The target is a bacterial MoaD/ThiS family protein.

Target sequence: MSRDHPRARRTGMPRIELRLFGHLRDYLPEPGGPGVPMQVSEGTTIGDLIKNLGIPPVDPKIVLVNGLHAHQEQVLGEGDRVSIFPPIAGG

Starting minibinder: PLSREERERLVDAFGENYRKLPRAYELLVSGREPGPEERAAVLRARRILRELARRVYPQDSPEQRRKNRAVIYEVDGLARALGLLPPQ

Predicted structure:
């Protein structure tokens, strides 16, 4: 029986790399290096990620996925690298 | 066109400099002069943003290009307020 195929465990939980800068690093779920690996539920958006981390919606100034500016409704996928920068002012 | 790896290296370099910009802004609004390191970081962040804009943003959607221009405007404004750019 081929029950525990390695591919099956990858389909429902995209793995991303999360990079938070400045004071936003206080919201990381665990201390770590420049990027923190994490899994998200299938269908998780950038907006969902920010909310789930507890980051106030006004704090992110620049949100990038794979080096490109991201929209809050953008759905995260396997291998995405997310970088979030705080505002210059008031940060 | 940049590969993802090349793009991410520029983003990393940008991030290294960008994290210093809040201090430069804080000094400015308090009437103090930023030091050489803060000034250099503002100029480097500006340069990297312009390189990203030139090499990446033509492939971006209109929404992404608007967001990119807004960031460039903010960094340019800081650089100009600190006297790091010629008057325009």
């Amino acid at each position: 029986m081929s029950r525990d195929h390695p591919r099956a465990r990858r389909t429902g939980m995209p793995r991303i790399e999360l990079r938070l800068f400045g004071h936003l690093r206080d919201y990381l779920p665990e201390p770590g290096g420049p990027g923190v690996p994490m899994q998200v539920s299938e269908g998780t958006t950038i907006g969902d990620l920010i909310k789930n981390l507890g980051i106030p919606p006004v704090d992110p100034k620049i949100v990038l996925v794979n080096g490109l500016h991201a929209h809050q409704e953008q759905v995260l996928g396997e291998g995405d690298r997310v970088s979030i920068f705080p505002p210059i002012a008031g940060g | 066109p940049l590969s993802r790896e090349e793009r991410e290296r520029l983003v990393d370099a940008f991030g290294e400099n960008y994290r210093k910009l809040p201090r430069a802004y804080e000094l400015l609004v308090s009437g103090r002069e930023p030091g050489p390191e803060e000034r250099a970081a503002v100029l480097r962040a500006r340069r990297i943003l312009r390189e990203l804009a030139r090499r990446v943003y033509p492939q971006d959607s209109p929404e992404q290009r608007r967001k990119n221009r807004a960031v460039i405007y903010e960094v340019d404004g800081l650089a100009r307020a600190l006297g790091l750019l010629p008057p325009q």

Every structure and binding outcome here comes from computation, not from experiment.

Q: The starting design is our first reference. Its Arg7 touches target Asn66, Gly67 and Leu68, Glu8 pairs with target Arg81, and Asp12 with target Arg19 and Arg81. How would Arg7His+Glu8Ala+Asp12Met change the interaction?

A: It is predicted to weaken it greatly. The binder can no longer be placed reliably. Losing both acids opposite the target's arginines may be responsible, but no swap is isolated.

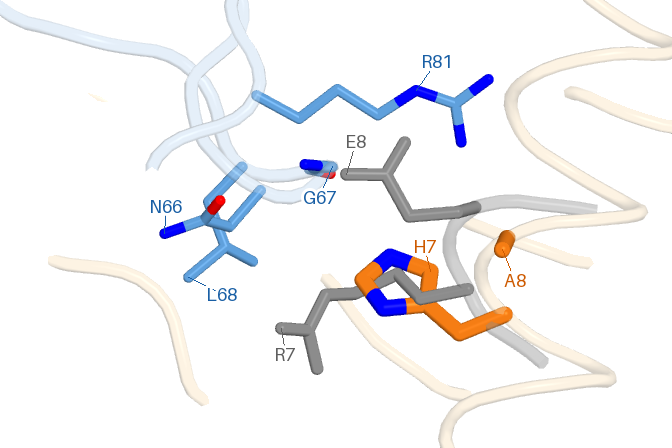
Arg7His+Glu8Ala overlaid on the reference pose (old side chains gray, new orange), with target Asn66, Gly67, Leu68 and Arg81 in blue. Only one of the repeated predictions is pictured each time, with dashes for its possible hydrogen bonds; some don't hold up in repeat predictions, and the text doesn't count them.

Q: Binder Glu8, in helix 1, also rests against target Asn66. How should Glu8Pro rank against the reference?

A: Far below it in predicted binding, with no dependable bound structure. Proline lacks a backbone NH and probably distorts the helix.

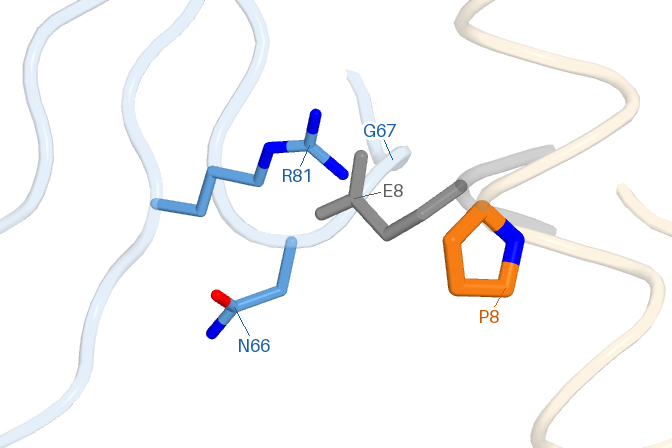
Glu8Pro overlaid on the reference pose, near target Asn66, Gly67 and Arg81.

Q: Binder Leu52, in helix 2, makes no lasting target contact. Could you tell me whether Leu52Tyr improves affinity?

A: Yes, predicted affinity improves greatly, and this becomes the reference. Tyr52 lies against target Gly67 and hydrogen-bonds to its backbone, while binder Gln64 gains contact with target Leu68. The longer, hydroxyl-tipped side chain apparently spans a gap that leucine cannot.

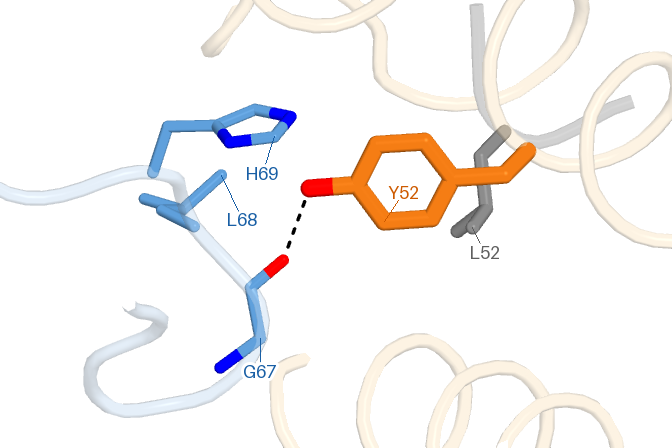
Leu52Tyr with target Gly67, Leu68 and His69.

Q: Binder Val71, in helix 3, sits against target Ile62. How would Val71Leu change the interaction?

A: It likely wouldn't, by the prediction, so valine stays. Leucine also meets target Ile62, while binder Phe14 loses touch with it, suggesting no net gain in packing.

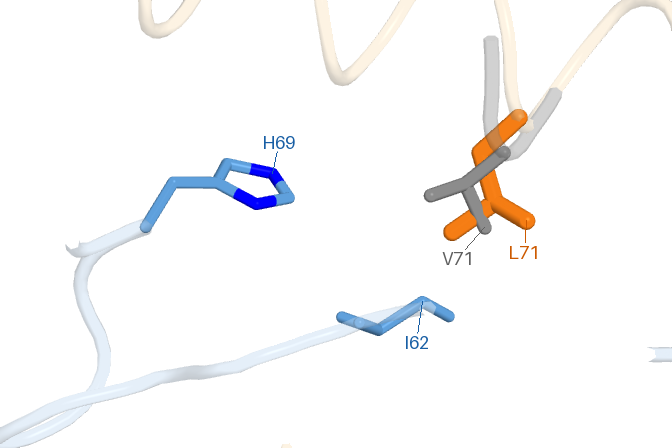
Val71Leu with target Ile62 and His69.

Q: The binder's own Arg19, in helix 1, has no consistent partner on the target. Where should Arg19Asp rank?

A: Above the reference in modelled binding, so it is carried forward. Asp19 forms a salt bridge with target Arg25 and a hydrogen bond to the backbone of target Gly22. Turning a like charge into an opposite one seems to outweigh some packing lost at target Ile62 and Leu68.

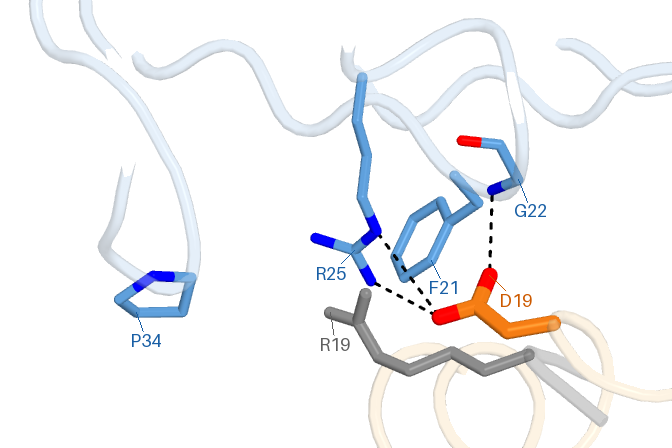
Arg19Asp with target Phe21, Gly22 and Arg25.

Q: Binder Tyr18 contacts target Ile62, Phe85, Pro86 and Ile88, hydrogen-bonding to that proline's backbone. Binder Val71 and Glu74 touch target Ile62 and Ile88, respectively. Does Tyr18Met+Val71Ser+Glu74Asp improve affinity?

A: No, computed affinity drops. Met18 meets target Phe21, Phe85 and Pro86 without the hydrogen bond, Ser71 only grazes the target, and Asp74 loses its hold. Contacts around target His69 also rearrange. Smaller side chains probably cover the isoleucines poorly, though the blame cannot be divided.

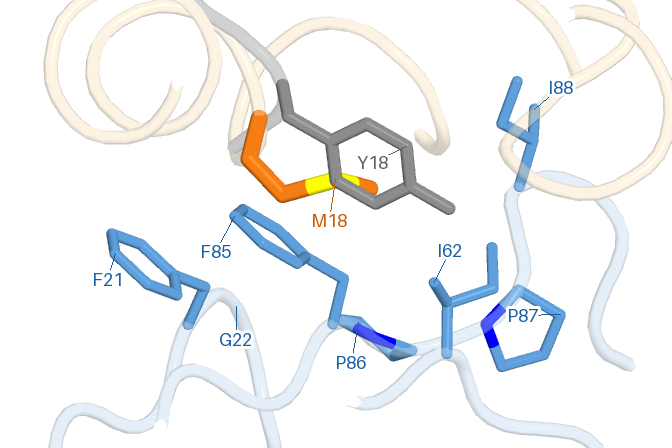
Tyr18Met with target Phe21, Ile62, Phe85, Pro86 and Ile88.

Q: With Asp19 now in the binder, its Val71 still touches target Ile62. How would Val71Leu change the interaction here?

A: No real change is expected, and the reference stands. Leucine keeps the same partner, so either nonpolar side chain appears to serve.

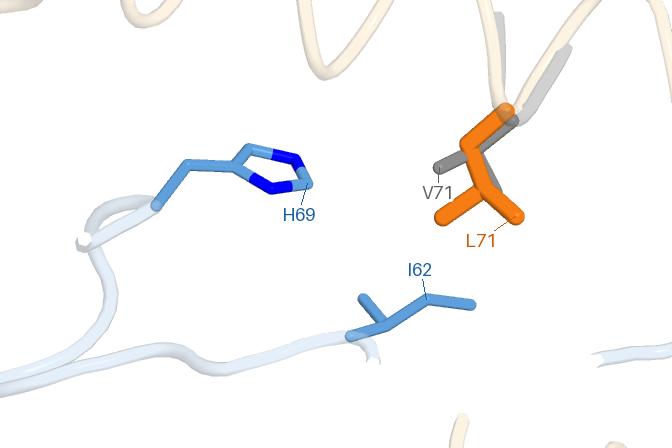
Val71Leu in the Asp19 binder, with target Ile62 and His69.

Q: Binder Arg4 hydrogen-bonds to target Asn66 and Gly79, Glu8 pairs with target Arg81, and Lys67 contacts target His69 and Ala70. How should Arg4Val+Glu8Asn+Lys67Ala rank?

A: Level with the reference in predicted binding, and it is not kept. Val4, Asn8 and Ala67 still touch target Asn66, Arg81 and His69, respectively, and Asn8 bonds to the backbone of target Gly67. The lost polar contacts may be dispensable, or offset by this new one.

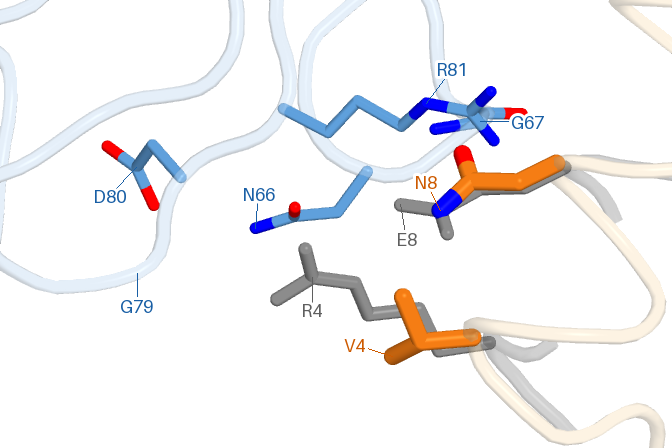
Arg4Val+Glu8Asn with target Asn66, Gly67, Gly79 and Arg81.

Q: Binder Pro22, in helix 1, just brushes target Pro87 and Ile88. Would you kindly tell me whether Pro22Lys improves affinity?

A: No, predicted affinity is steady, and the reference is unchanged. Lys22 hydrogen-bonds to the backbone of target Pro87, Ile88 and Gly90, but binder Tyr18 loses target Ile62 and binder Asp19 loses its bond to target Gly22. Gains and losses may cancel.

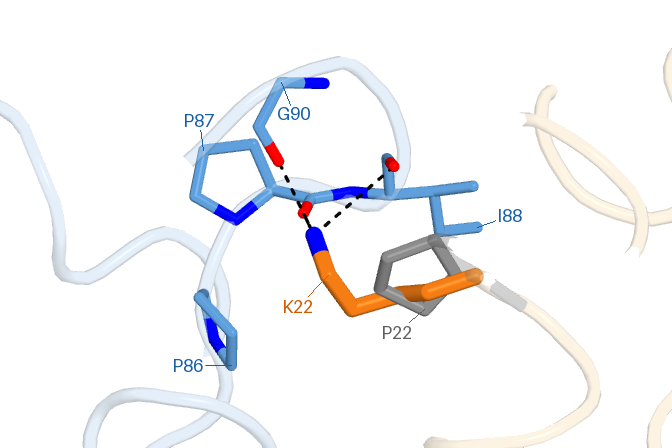
Pro22Lys with target Pro87, Ile88 and Gly90.

Q: Binder Arg7, in helix 1, bonds to the backbone of target Asn66 and lies along target Gly67 and Leu68. How would Arg7Asn change the interaction?

A: It would weaken it, according to the model. Asn7 retains only target Gly67, presumably being too short to reach the rest of that loop.

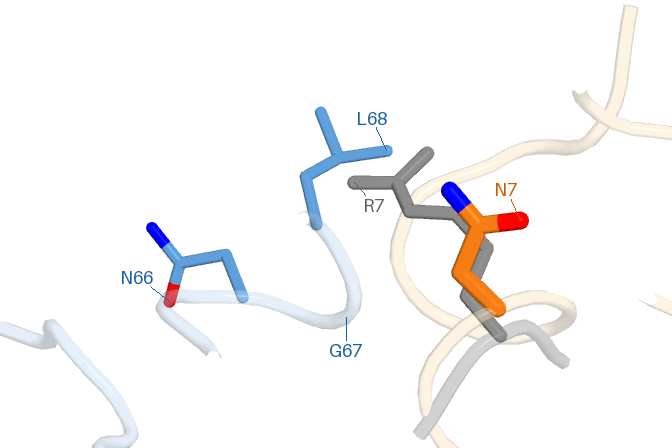
Arg7Asn with target Asn66, Gly67 and Leu68.

Q: Binder Arg4 bonds to target Asn66 and Gly79, Glu8 pairs with target Arg81, and Leu78 skims target Ile88. Where should Arg4Phe+Glu8Gln+Leu78Arg rank?

A: Far below the reference in computed binding. Phe4 merely rests on target Asn66, Gln8 hydrogen-bonds to target Asn66 and Arg81, and Arg78 reaches target Ile88 and Ala89. Binder Tyr18, Tyr25 and Gln64 lose some earlier contacts, so the fit may be disturbed, but this step cannot say by which swap.

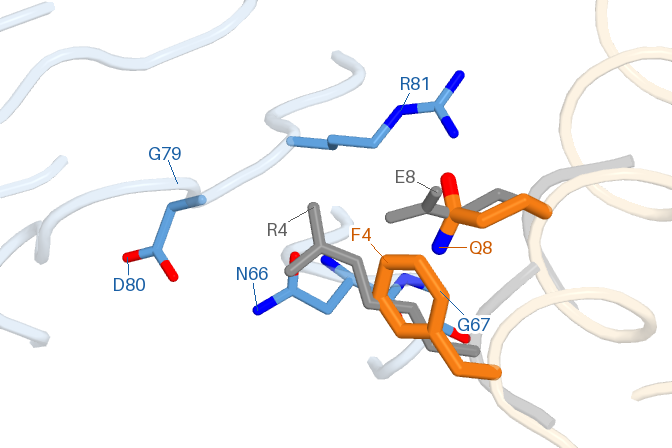
Arg4Phe+Glu8Gln with target Asn66, Gly79 and Arg81.

Q: Consider binder Val71 against target Ile62 again. How would Val71Ile change the interaction?

A: It is predicted to leave it much the same, so valine remains. Isoleucine makes the same contact, and its extra carbon seems to add little.

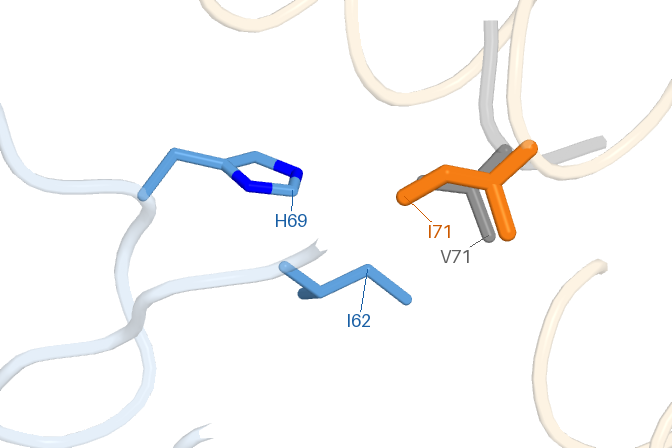
Val71Ile with target Ile62 and His69.

Q: Binder Asp12 pairs with target Arg19 and Arg81, Gly15 scarcely reaches target Phe21 and Phe85, and Val71 meets target Ile62. How should Asp12Glu+Gly15Val+Val71His rank?

A: Below the reference in predicted binding. Yet Glu12 keeps the salt bridges, Val15 presses on the phenylalanines, and His71 still meets target Ile62. These contacts do not explain the drop; crowding at binder position 15 and polarity at 71 are possibilities.

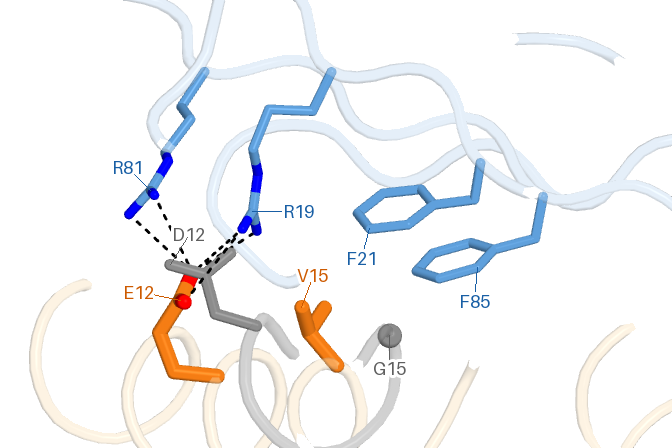
Asp12Glu+Gly15Val with target Arg19, Phe21, Arg81 and Phe85.

Q: Binder Leu78, in helix 3, has only glancing contact with target Ile88. Can you tell me whether Leu78Lys improves affinity?

A: No, modelled affinity drops sharply. Lys78 finds no stable partner, binder Tyr52 loses its bond to target Gly67, and packing shifts elsewhere. Leucine may help hold the binder's helices in position, which would also fit the poor result for the variant containing Arg78.

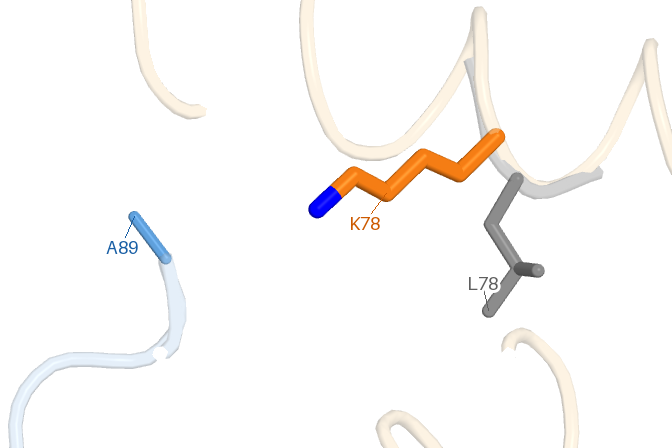
Leu78Lys near target Ala89, with the old binder overlaid on the new pose.

Q: Binder Pro22 brushes target Pro87 and Ile88, Asp60 in a binder loop has no regular partner, and Val71 touches target Ile62. How would Pro22Lys+Asp60Leu+Val71Leu change the interaction?

A: It is predicted to strengthen it, giving a new reference. Lys22 bonds to the backbone of the target's tail, Leu60 settles on target Leu68, and Leu71 spans target Ile62 and Ile88. Binder Tyr52 also gains target Leu64 and His69. Pro22Lys and Val71Leu are each neutral alone, so the gain probably comes from Leu60's nonpolar contact or from the swaps acting together.

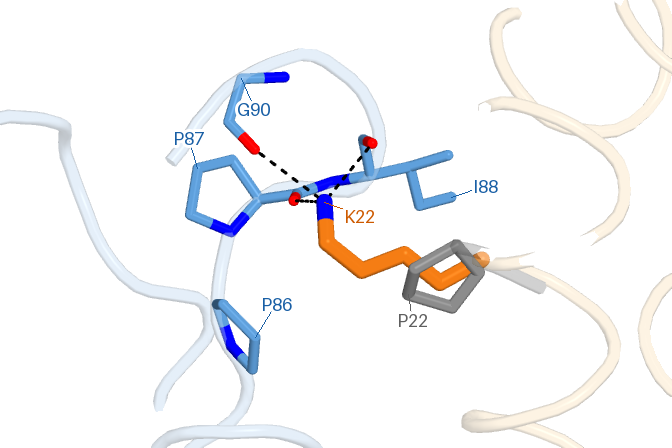
Pro22Lys with target Pro86, Pro87, Ile88 and Gly90.

Q: Binder Arg4 bonds to target Asn66 and Gly79, Phe14 touches target Phe85, and Tyr52 engages target Leu64, Gly67 and His69. Where should Arg4Tyr+Phe14Leu+Tyr52Ile rank?

A: Far below the reference in expected binding. Tyr4 touches target Asn66 without hydrogen bonds and Leu14 keeps target Phe85, but Ile52 falls out of contact and binder Leu60 leaves target Leu68. Losing Tyr52 is the likeliest cause, given its earlier effect alone, although this step does not isolate it.

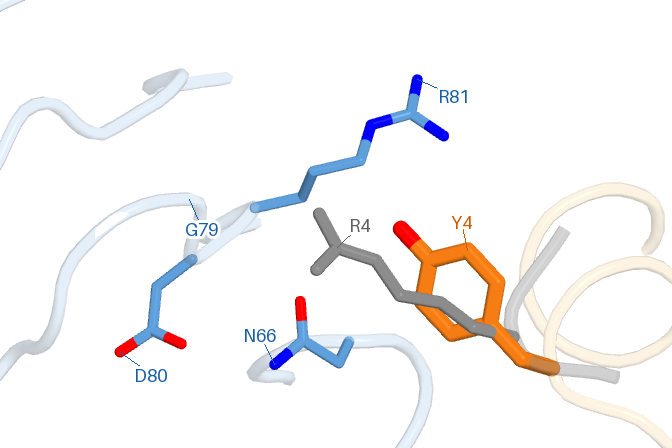
Arg4Tyr with target Asn66, Gly79, Asp80 and Arg81.

The best design of the series carries Arg19Asp+Pro22Lys+Leu52Tyr+Asp60Leu+Val71Leu. It has a confidently modelled interface and is predicted to bind far better than the start.

Its sequence: PLSREERERLVDAFGENYDKLKRAYELLVSGREPGPEERAAVLRARRILREYARRVYPQLSPEQRRKNRALIYEVDGLARALGLLPPQ

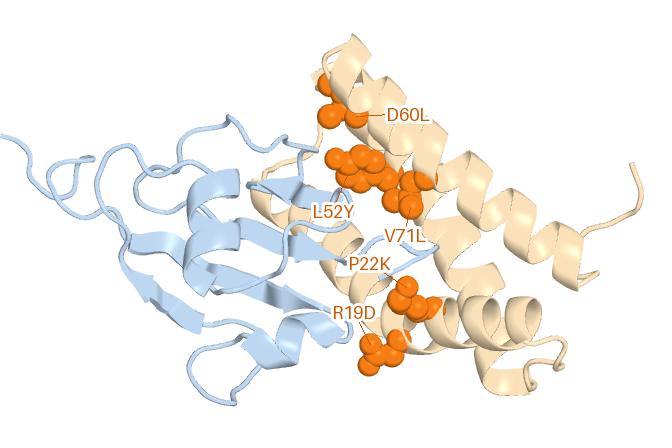
The final complex, target pale blue and binder pale orange, with side chains that differ from the start as orange spheres.

Along the target's stretch from Leu64 to His69, the predictions favor a binder with tyrosine at 52 and a long arginine at 7, each combining packing with a backbone hydrogen bond. Binder Gln64 and Asn68 hold target His69, and leucine at binder position 60 appears useful, at least alongside Lys22 and Leu71.

Opposite the target's arginines they favor acids: aspartate at binder position 19, and probably an acid at 12, though that is never tested alone. The target's nonpolar Ile62, Phe85 and Ile88 are covered by binder Phe14, Tyr18, Leu21, Tyr25 and position 71, where valine, leucine and isoleucine perform alike as single swaps.

Binder positions 4, 8 and 67 tolerate some change. The predictions argue against proline at 8, a short side chain at 7, removing the tyrosine at 52, and a positive charge in place of Leu78, even though that leucine hardly meets the target.